Nanobody designs against a Jannaschia aquimarina toxin

The target was a toxin from Jannaschia aquimarina, possibly a single domain of it.

Target sequence: MGERWTLTQRAEGDLADIWRFGVRKWSIEQADRYQDAILDVLDMLGRHPGIAPRRDHLLPGLRAFPHASHVIFYRATDPDRGGIEILRIGHGRQDWSALIR

Starting nanobody (the binder), numbered sequentially along the chain: EVQLVESGGGVVQPGGSLRLSCAASGSIDNPEMMAWYRQAPGKQRELVALITSLDKTLSADSVKGRFTISRVNAKDTVYLQMNSLRPEDTALYYCYMNEAVNHGFEFYWGQGTLVTVSS

Co-folded model of the target and the binder:
Amino acid sequence: MGERWTLTQRAEGDLADIWRFGVRKWSIEQADRYQDAILDVLDMLGRHPGIAPRRDHLLPGLRAFPHASHVIFYRATDPDRGGIEILRIGHGRQDWSALIR
Amino acid sequence: EVQLVESGGGVVQPGGSLRLSCAASGSIDNPEMMAWYRQAPGKQRELVALITSLDKTLSADSVKGRFTISRVNAKDTVYLQMNSLRPEDTALYYCYMNEAVNHGFEFYWGQGTLVTVSS
């Protein structure tokens, strides 16, 4: 379970909100599949924490990885061992400086 | 205004190869990631492969060893070389590029090119 990524309380809420939106917009089955796809991306980011560019001017160590219509905001927890903390998952056209605050 | 135009899709037999191309119709000033996604009927759009502005690449486990993403550094063109194609690779393949802007990203999607792998 404690893989290479963890979620903040805000990121857990974000993921839940995305799932609830998907249920309303599509179906429970499609919302589940989209959530699984996000989790697979989190696994990949945990294995490759440096794949996304740094956004240090917004938050030291912050990285942002766009996936579909969303952006996953994260930081490495230890640059040597590959773990990450998922800070937020927001829509890609949101003002991400406001989102991170 | 930027538009992505994919080409190279088609019908191919299992085990065959295709090369997809994607070119931007305008300039992308600060490209950070270029990628190929695919969407099979009834499924969510999924990431197939990506390449960053530093030429770091990743591929989905389902295509690792068979598909290779590449790009031309001086141009906004990305390729997907697809080898050892299987029927489960049948999908609409979308080009994706992003550009970092102040306070966010601009995202660009192509309209998709169809790949059908069948006997």

All structures and binding outcomes described here came from computational prediction, and none was measured.

1. The first design carried F107->Y in the binder's CDR3, where phenylalanine lay against target P66 and G92. Predicted binding was essentially unchanged, and the starting nanobody remained the parent sequence. The tyrosine rested on target S69 and R93 instead, apparently an even trade.

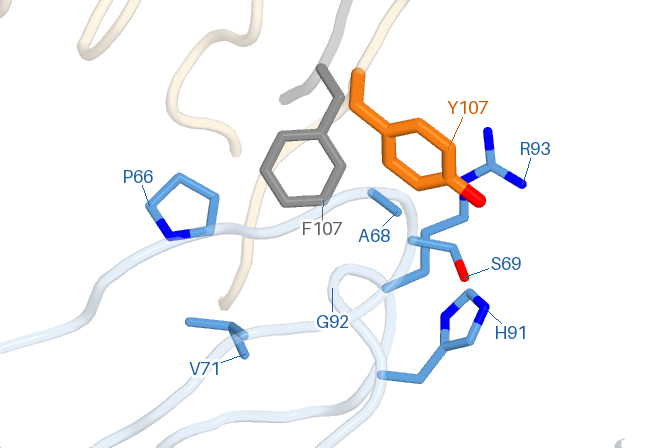
F107->Y near target P66, S69, G92 and R93, with the old side chain in gray, the new one in orange and target residues in blue. Here and below, any dashes link polar atoms that lie close in one sampled model; the text follows the consensus of the predictions, so the two can differ.

2. V101->R replaced a CDR3 valine that had no stable contact with the target. The predicted effect was neutral, and the replacement was dropped. Arginine found no lasting partner either, suggesting that this position lay outside the interface.

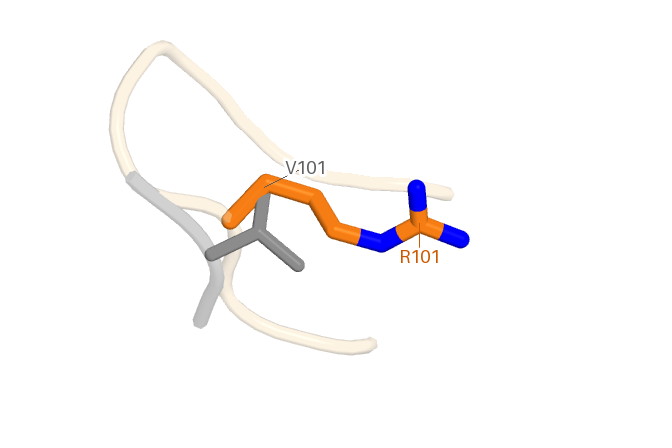
V101->R, with no target residue close enough to be shown.

3. M33->E altered a CDR1 methionine that packed against target F65. This design was a poorer predicted binder and was discarded. The model could not place the glutamate reliably, and burying a charge against an aromatic ring was probably costly.

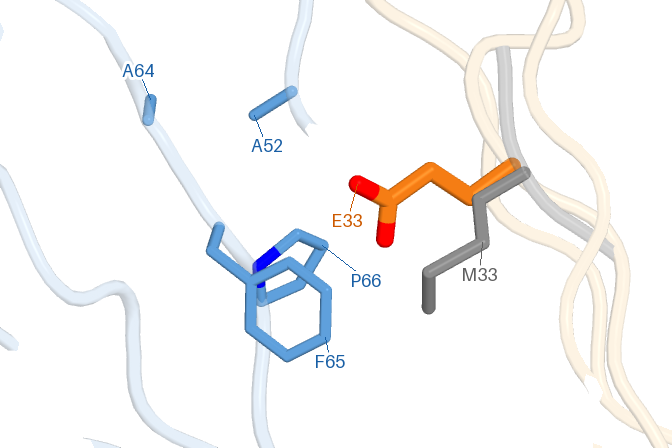
M33->E beside target F65 and P66.

4. G104->R added a side chain in CDR3, where glycine only grazed target W96. The modelled interface improved, and the design became the parent sequence. Arginine lay against target R93, and binder framework residue Y37 gained a hydrogen bond to target H67. The long side chain probably helped by reaching loop surface that glycine could not cover.

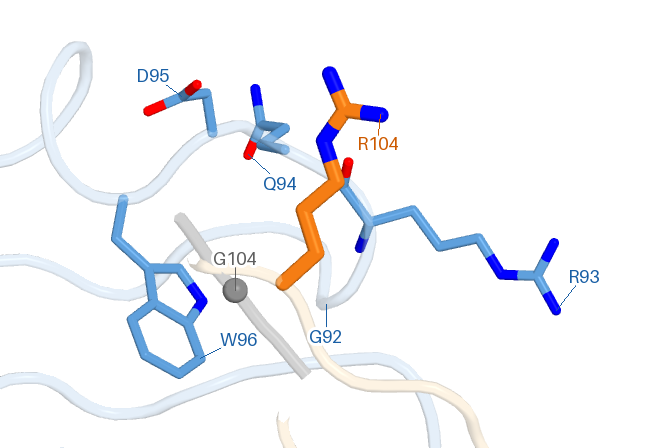
G104->R alongside the target loop G92 to D95 and the adjoining W96.

5. M33->Q changed the CDR1 methionine, which now touched target F65 and P66. Predicted binding held level, so methionine stayed. Glutamine preserved the packing and hydrogen-bonded to the P66 backbone, which may have just offset the cost of burying a polar group.

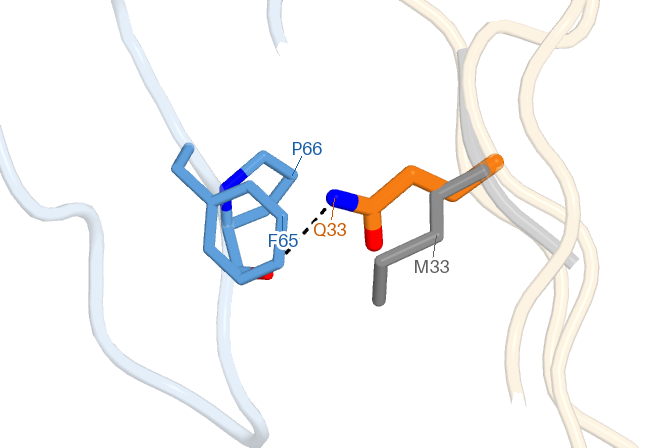
M33->Q next to target F65 and P66.

6. S53->E replaced a CDR2 serine at the margin of target P53. The modelled interface neither improved nor deteriorated, and serine was retained. Glutamate made no persistent contact, perhaps because proline offered its charge no partner.

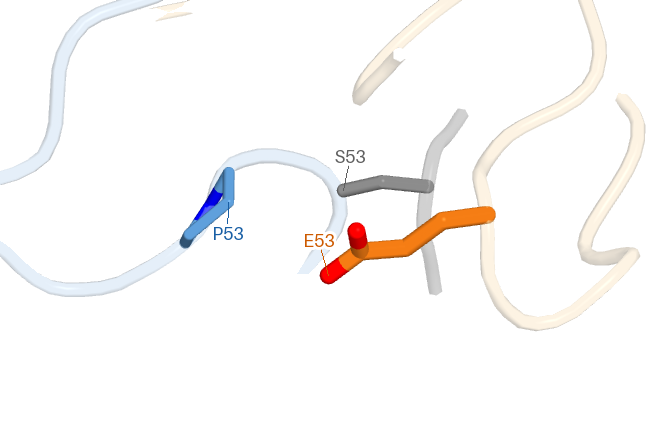
S53->E near target P53.

7. L58->W enlarged a CDR2 leucine in the binder that touched target M44, H48 and I51. The replacement was predicted to strengthen binding and was carried forward. Tryptophan packed only on helix residue M44, while binder T52 gained a hydrogen bond to the target I51 backbone. The broad ring may have suited the flexible methionine and let CDR2 settle more closely.

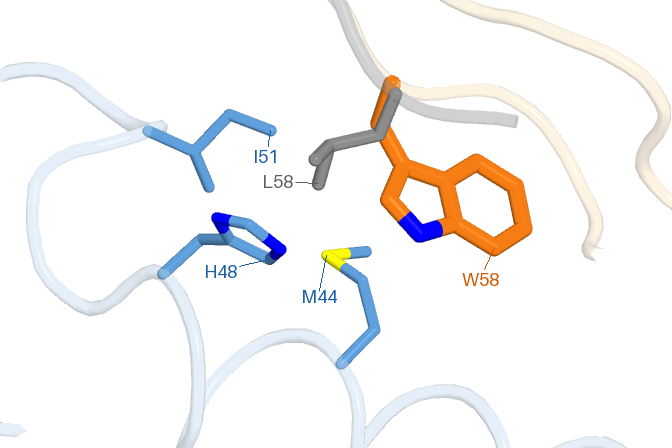
L58->W with target M44, H48 and I51.

8. The next design combined E32->Q + H103->D. In CDR1, E32 formed a salt bridge with target R55; in CDR3, H103 packed on target W96 and shared a backbone hydrogen bond with it. The result was a better predicted binder, which became the parent sequence. Q32 held R55 through a hydrogen bond, and D103 kept the W96 contacts while adding a hydrogen bond to target H57. Binder Y96 and W109 also came to rest on target A68, and binder F107 on target R93. Aspartate's pairing with histidine was a plausible contributor, but neither replacement was tested alone.

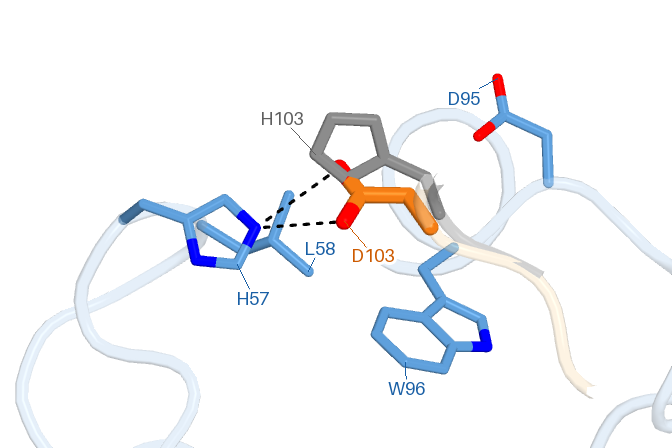
H103->D among target H57, L58, D95 and W96.

9. M33->Q was tried again in the updated parent sequence, where methionine still lay on target F65 and P66. This time the predicted effect was negative, and methionine was kept. Glutamine again bonded to the P66 backbone but no longer packed on F65. Together, the replacements here suggested that covering this ring mattered more than adding a polar contact.

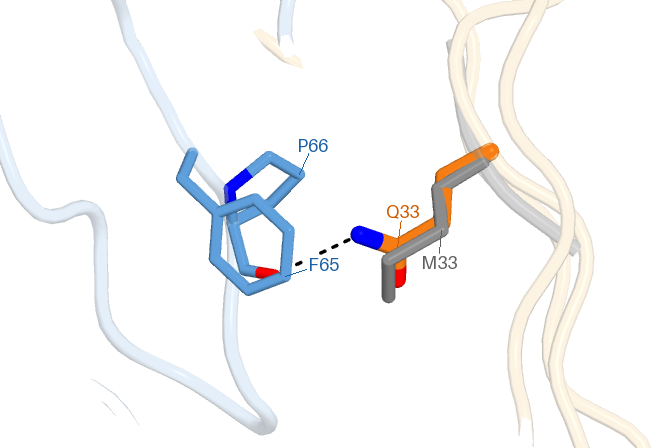
M33->Q beside target F65 and P66.

10. Y96->D + F107->Y changed both ends of CDR3. Binder Y96 packed on target A68 and hydrogen-bonded to its backbone, while F107 touched target S69, G92 and R93. The modelled interface deteriorated, and neither replacement was kept. D96 made no steady contact, and Y107 shifted to target P66, A68 and G92, bonding to the H70 backbone. Binder A100, F105 and E106 lost their respective interactions with target W96, G92 and R93. Since F107->Y had earlier been neutral, removing Y96 was the likelier cause, although the parent sequence had since changed.

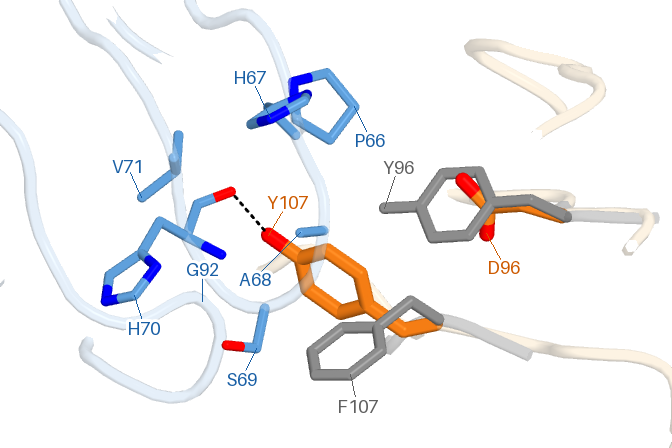
Y96->D + F107->Y near target P66, A68, S69, H70 and G92.

11. L54->G removed a CDR2 side chain that packed on target P53. It was predicted to weaken binding and was not adopted. Glycine lost that contact, binder T52 its bond to target I51, and binder K56 and Y37 their packing on target G50 and H67, respectively. Leucine probably helped anchor CDR2, and glycine's flexibility may have loosened it further.

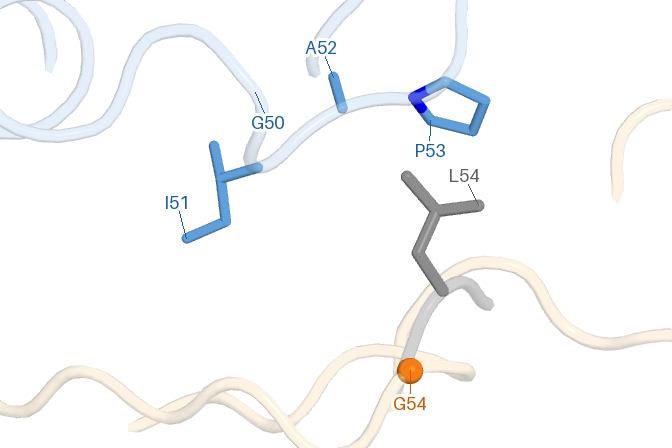
L54->G facing the target loop G50 to P53.

12. S53->R + L54->Y placed bulkier residues in CDR2, where serine brushed target P53 and leucine rested on it. This was a far poorer predicted binder, so the parent sequence stood. Neither new side chain engaged the target steadily. Binder T52 lost its bond to target I51, and binder Y96 and N98 lost their packing on target A68 and P66. The pair may have been too large or polar to seat against the proline, though their separate effects were unknown.

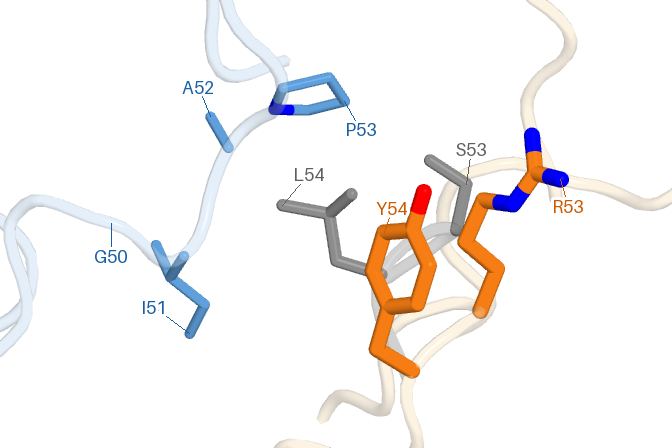
S53->R + L54->Y by target G50, I51, A52 and P53.

13. N98->A shortened a CDR3 asparagine that lay against target P66. The predicted effect was positive, and alanine entered the parent sequence. It preserved the P66 contact, although binder A100 slipped off target W96. The contacts alone did not explain the gain; a methyl group may have suited the proline ring better than an amide.

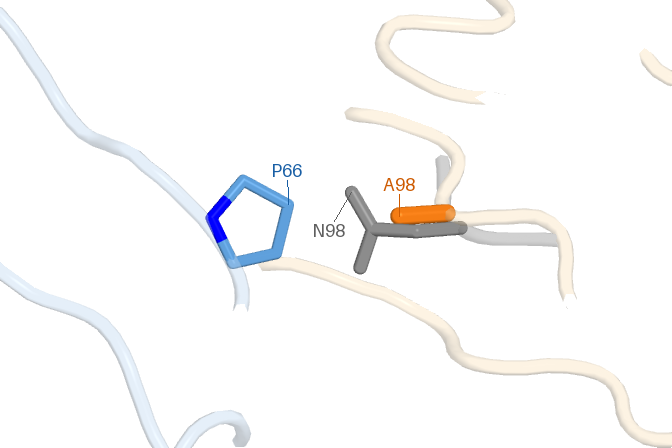
N98->A against target P66.

14. T57->N replaced a CDR2 threonine that only skimmed target I51. Predicted binding was much the same, and threonine stayed. Asparagine was equally peripheral, consistent with a position that contributed little.

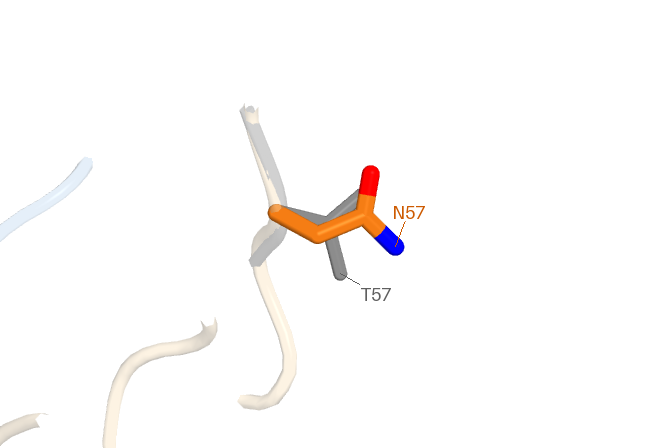
T57->N, with no target residue near enough to be drawn.

15. Y96->A + A98->Q altered the CDR3 tyrosine that packed on and hydrogen-bonded to target A68, and the alanine on target P66. The modelled interface deteriorated sharply, and the design was set aside. A96 had no stable contact, whereas Q98 still touched P66. Binder F107 left target S69, while binder A100 and D103 gained packing on target W96 and L58. As in design 10, losing the tyrosine probably hurt, but restoring an amide at binder position 98 could also have contributed.

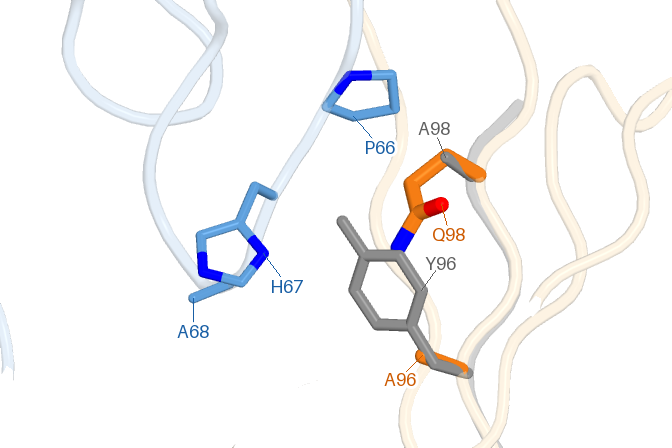
Y96->A + A98->Q near target P66, H67 and A68.

16. S53->V + F107->L replaced the CDR2 serine at the edge of target P53 and the CDR3 phenylalanine on target S69 and G92. The pair was predicted to strengthen binding, and both were carried forward. V53 packed on P53, while L107 stayed on G92 and formed a hydrogen bond through its backbone to target R93. Binder A100 returned to target W96. Compact aliphatic side chains plausibly fitted both sites, but the gain could not be assigned to either one.

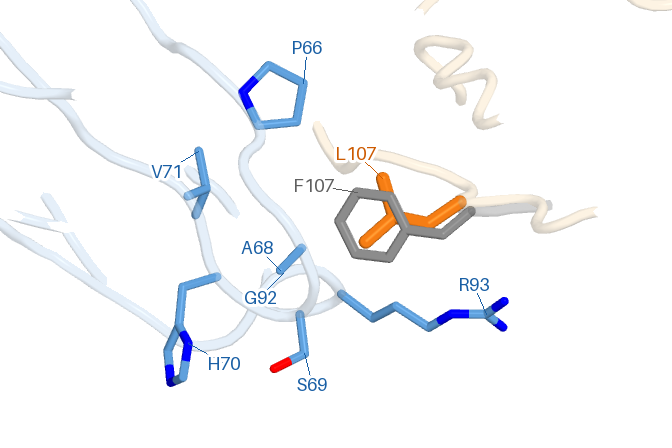
F107->L among target P66, S69, G92 and R93.

17. R104->N replaced the CDR3 arginine, which by now packed on target D95 and formed a salt bridge with it. The design was a poorer predicted binder, and arginine was retained. Asparagine made only glancing contact with target R93 to W96. Binder A100 and L107 lost their packing on target W96 and G92, although binder D103 gained target L58. Like glycine, asparagine probably lacked the reach and charge to hold this loop.

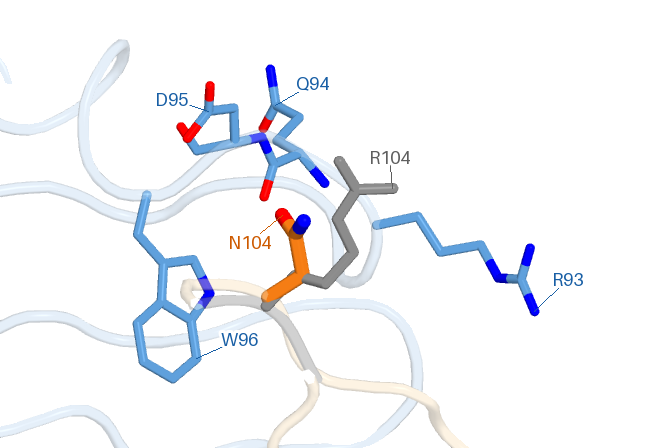
R104->N alongside target R93, Q94, D95 and W96.

The best overall was design 16, which carried E32->Q + S53->V + L58->W + N98->A + H103->D + G104->R + F107->L. It was a far better predicted binder than the starting nanobody, and its interface was modelled with confidence.

Final sequence: EVQLVESGGGVVQPGGSLRLSCAASGSIDNPQMMAWYRQAPGKQRELVALITVLDKTWSADSVKGRFTISRVNAKDTVYLQMNSLRPEDTALYYCYMAEAVNDRFELYWGQGTLVTVSS

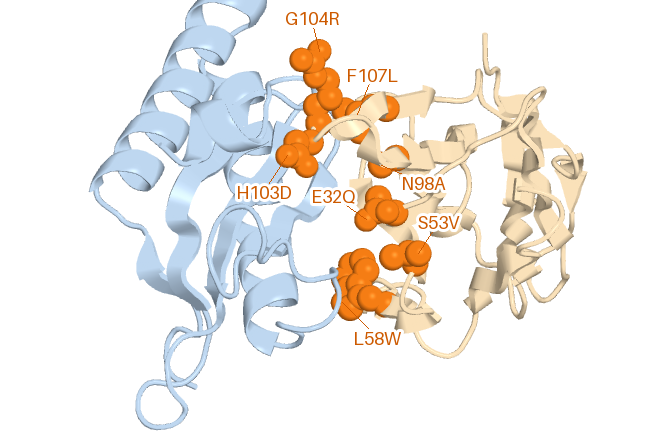
The final complex, with the target in pale blue, the binder in pale orange and side chains that differ from the start as orange spheres.

The predictions favored nonpolar cover for the target's F65 and P66 strand, supplied by binder M33, L50, a small A98 and F105, which also reached target V71 and W96. Binder Y37 and Y96 combined ring packing with hydrogen bonds at target H67 and A68. In CDR2, the preferred pattern was aliphatic V53 and L54 on target P53, T52 bonded to the target I51 backbone, and a large aromatic W58 on target M44.

Around this packing, the predictions favored a long, positive side chain at binder position 104, opposite target D95. The best design also placed binder D103 at target H57, Q32 at target R55 and L107 on target G92, although each arrived in a paired replacement. They disfavored a charge at binder position 33, glycine at 54, the bulky R53 and Y54 pair, a short neutral residue at 104, and both designs that removed binder Y96. The replacements tried at binder positions 57 and 101 offered no predicted benefit.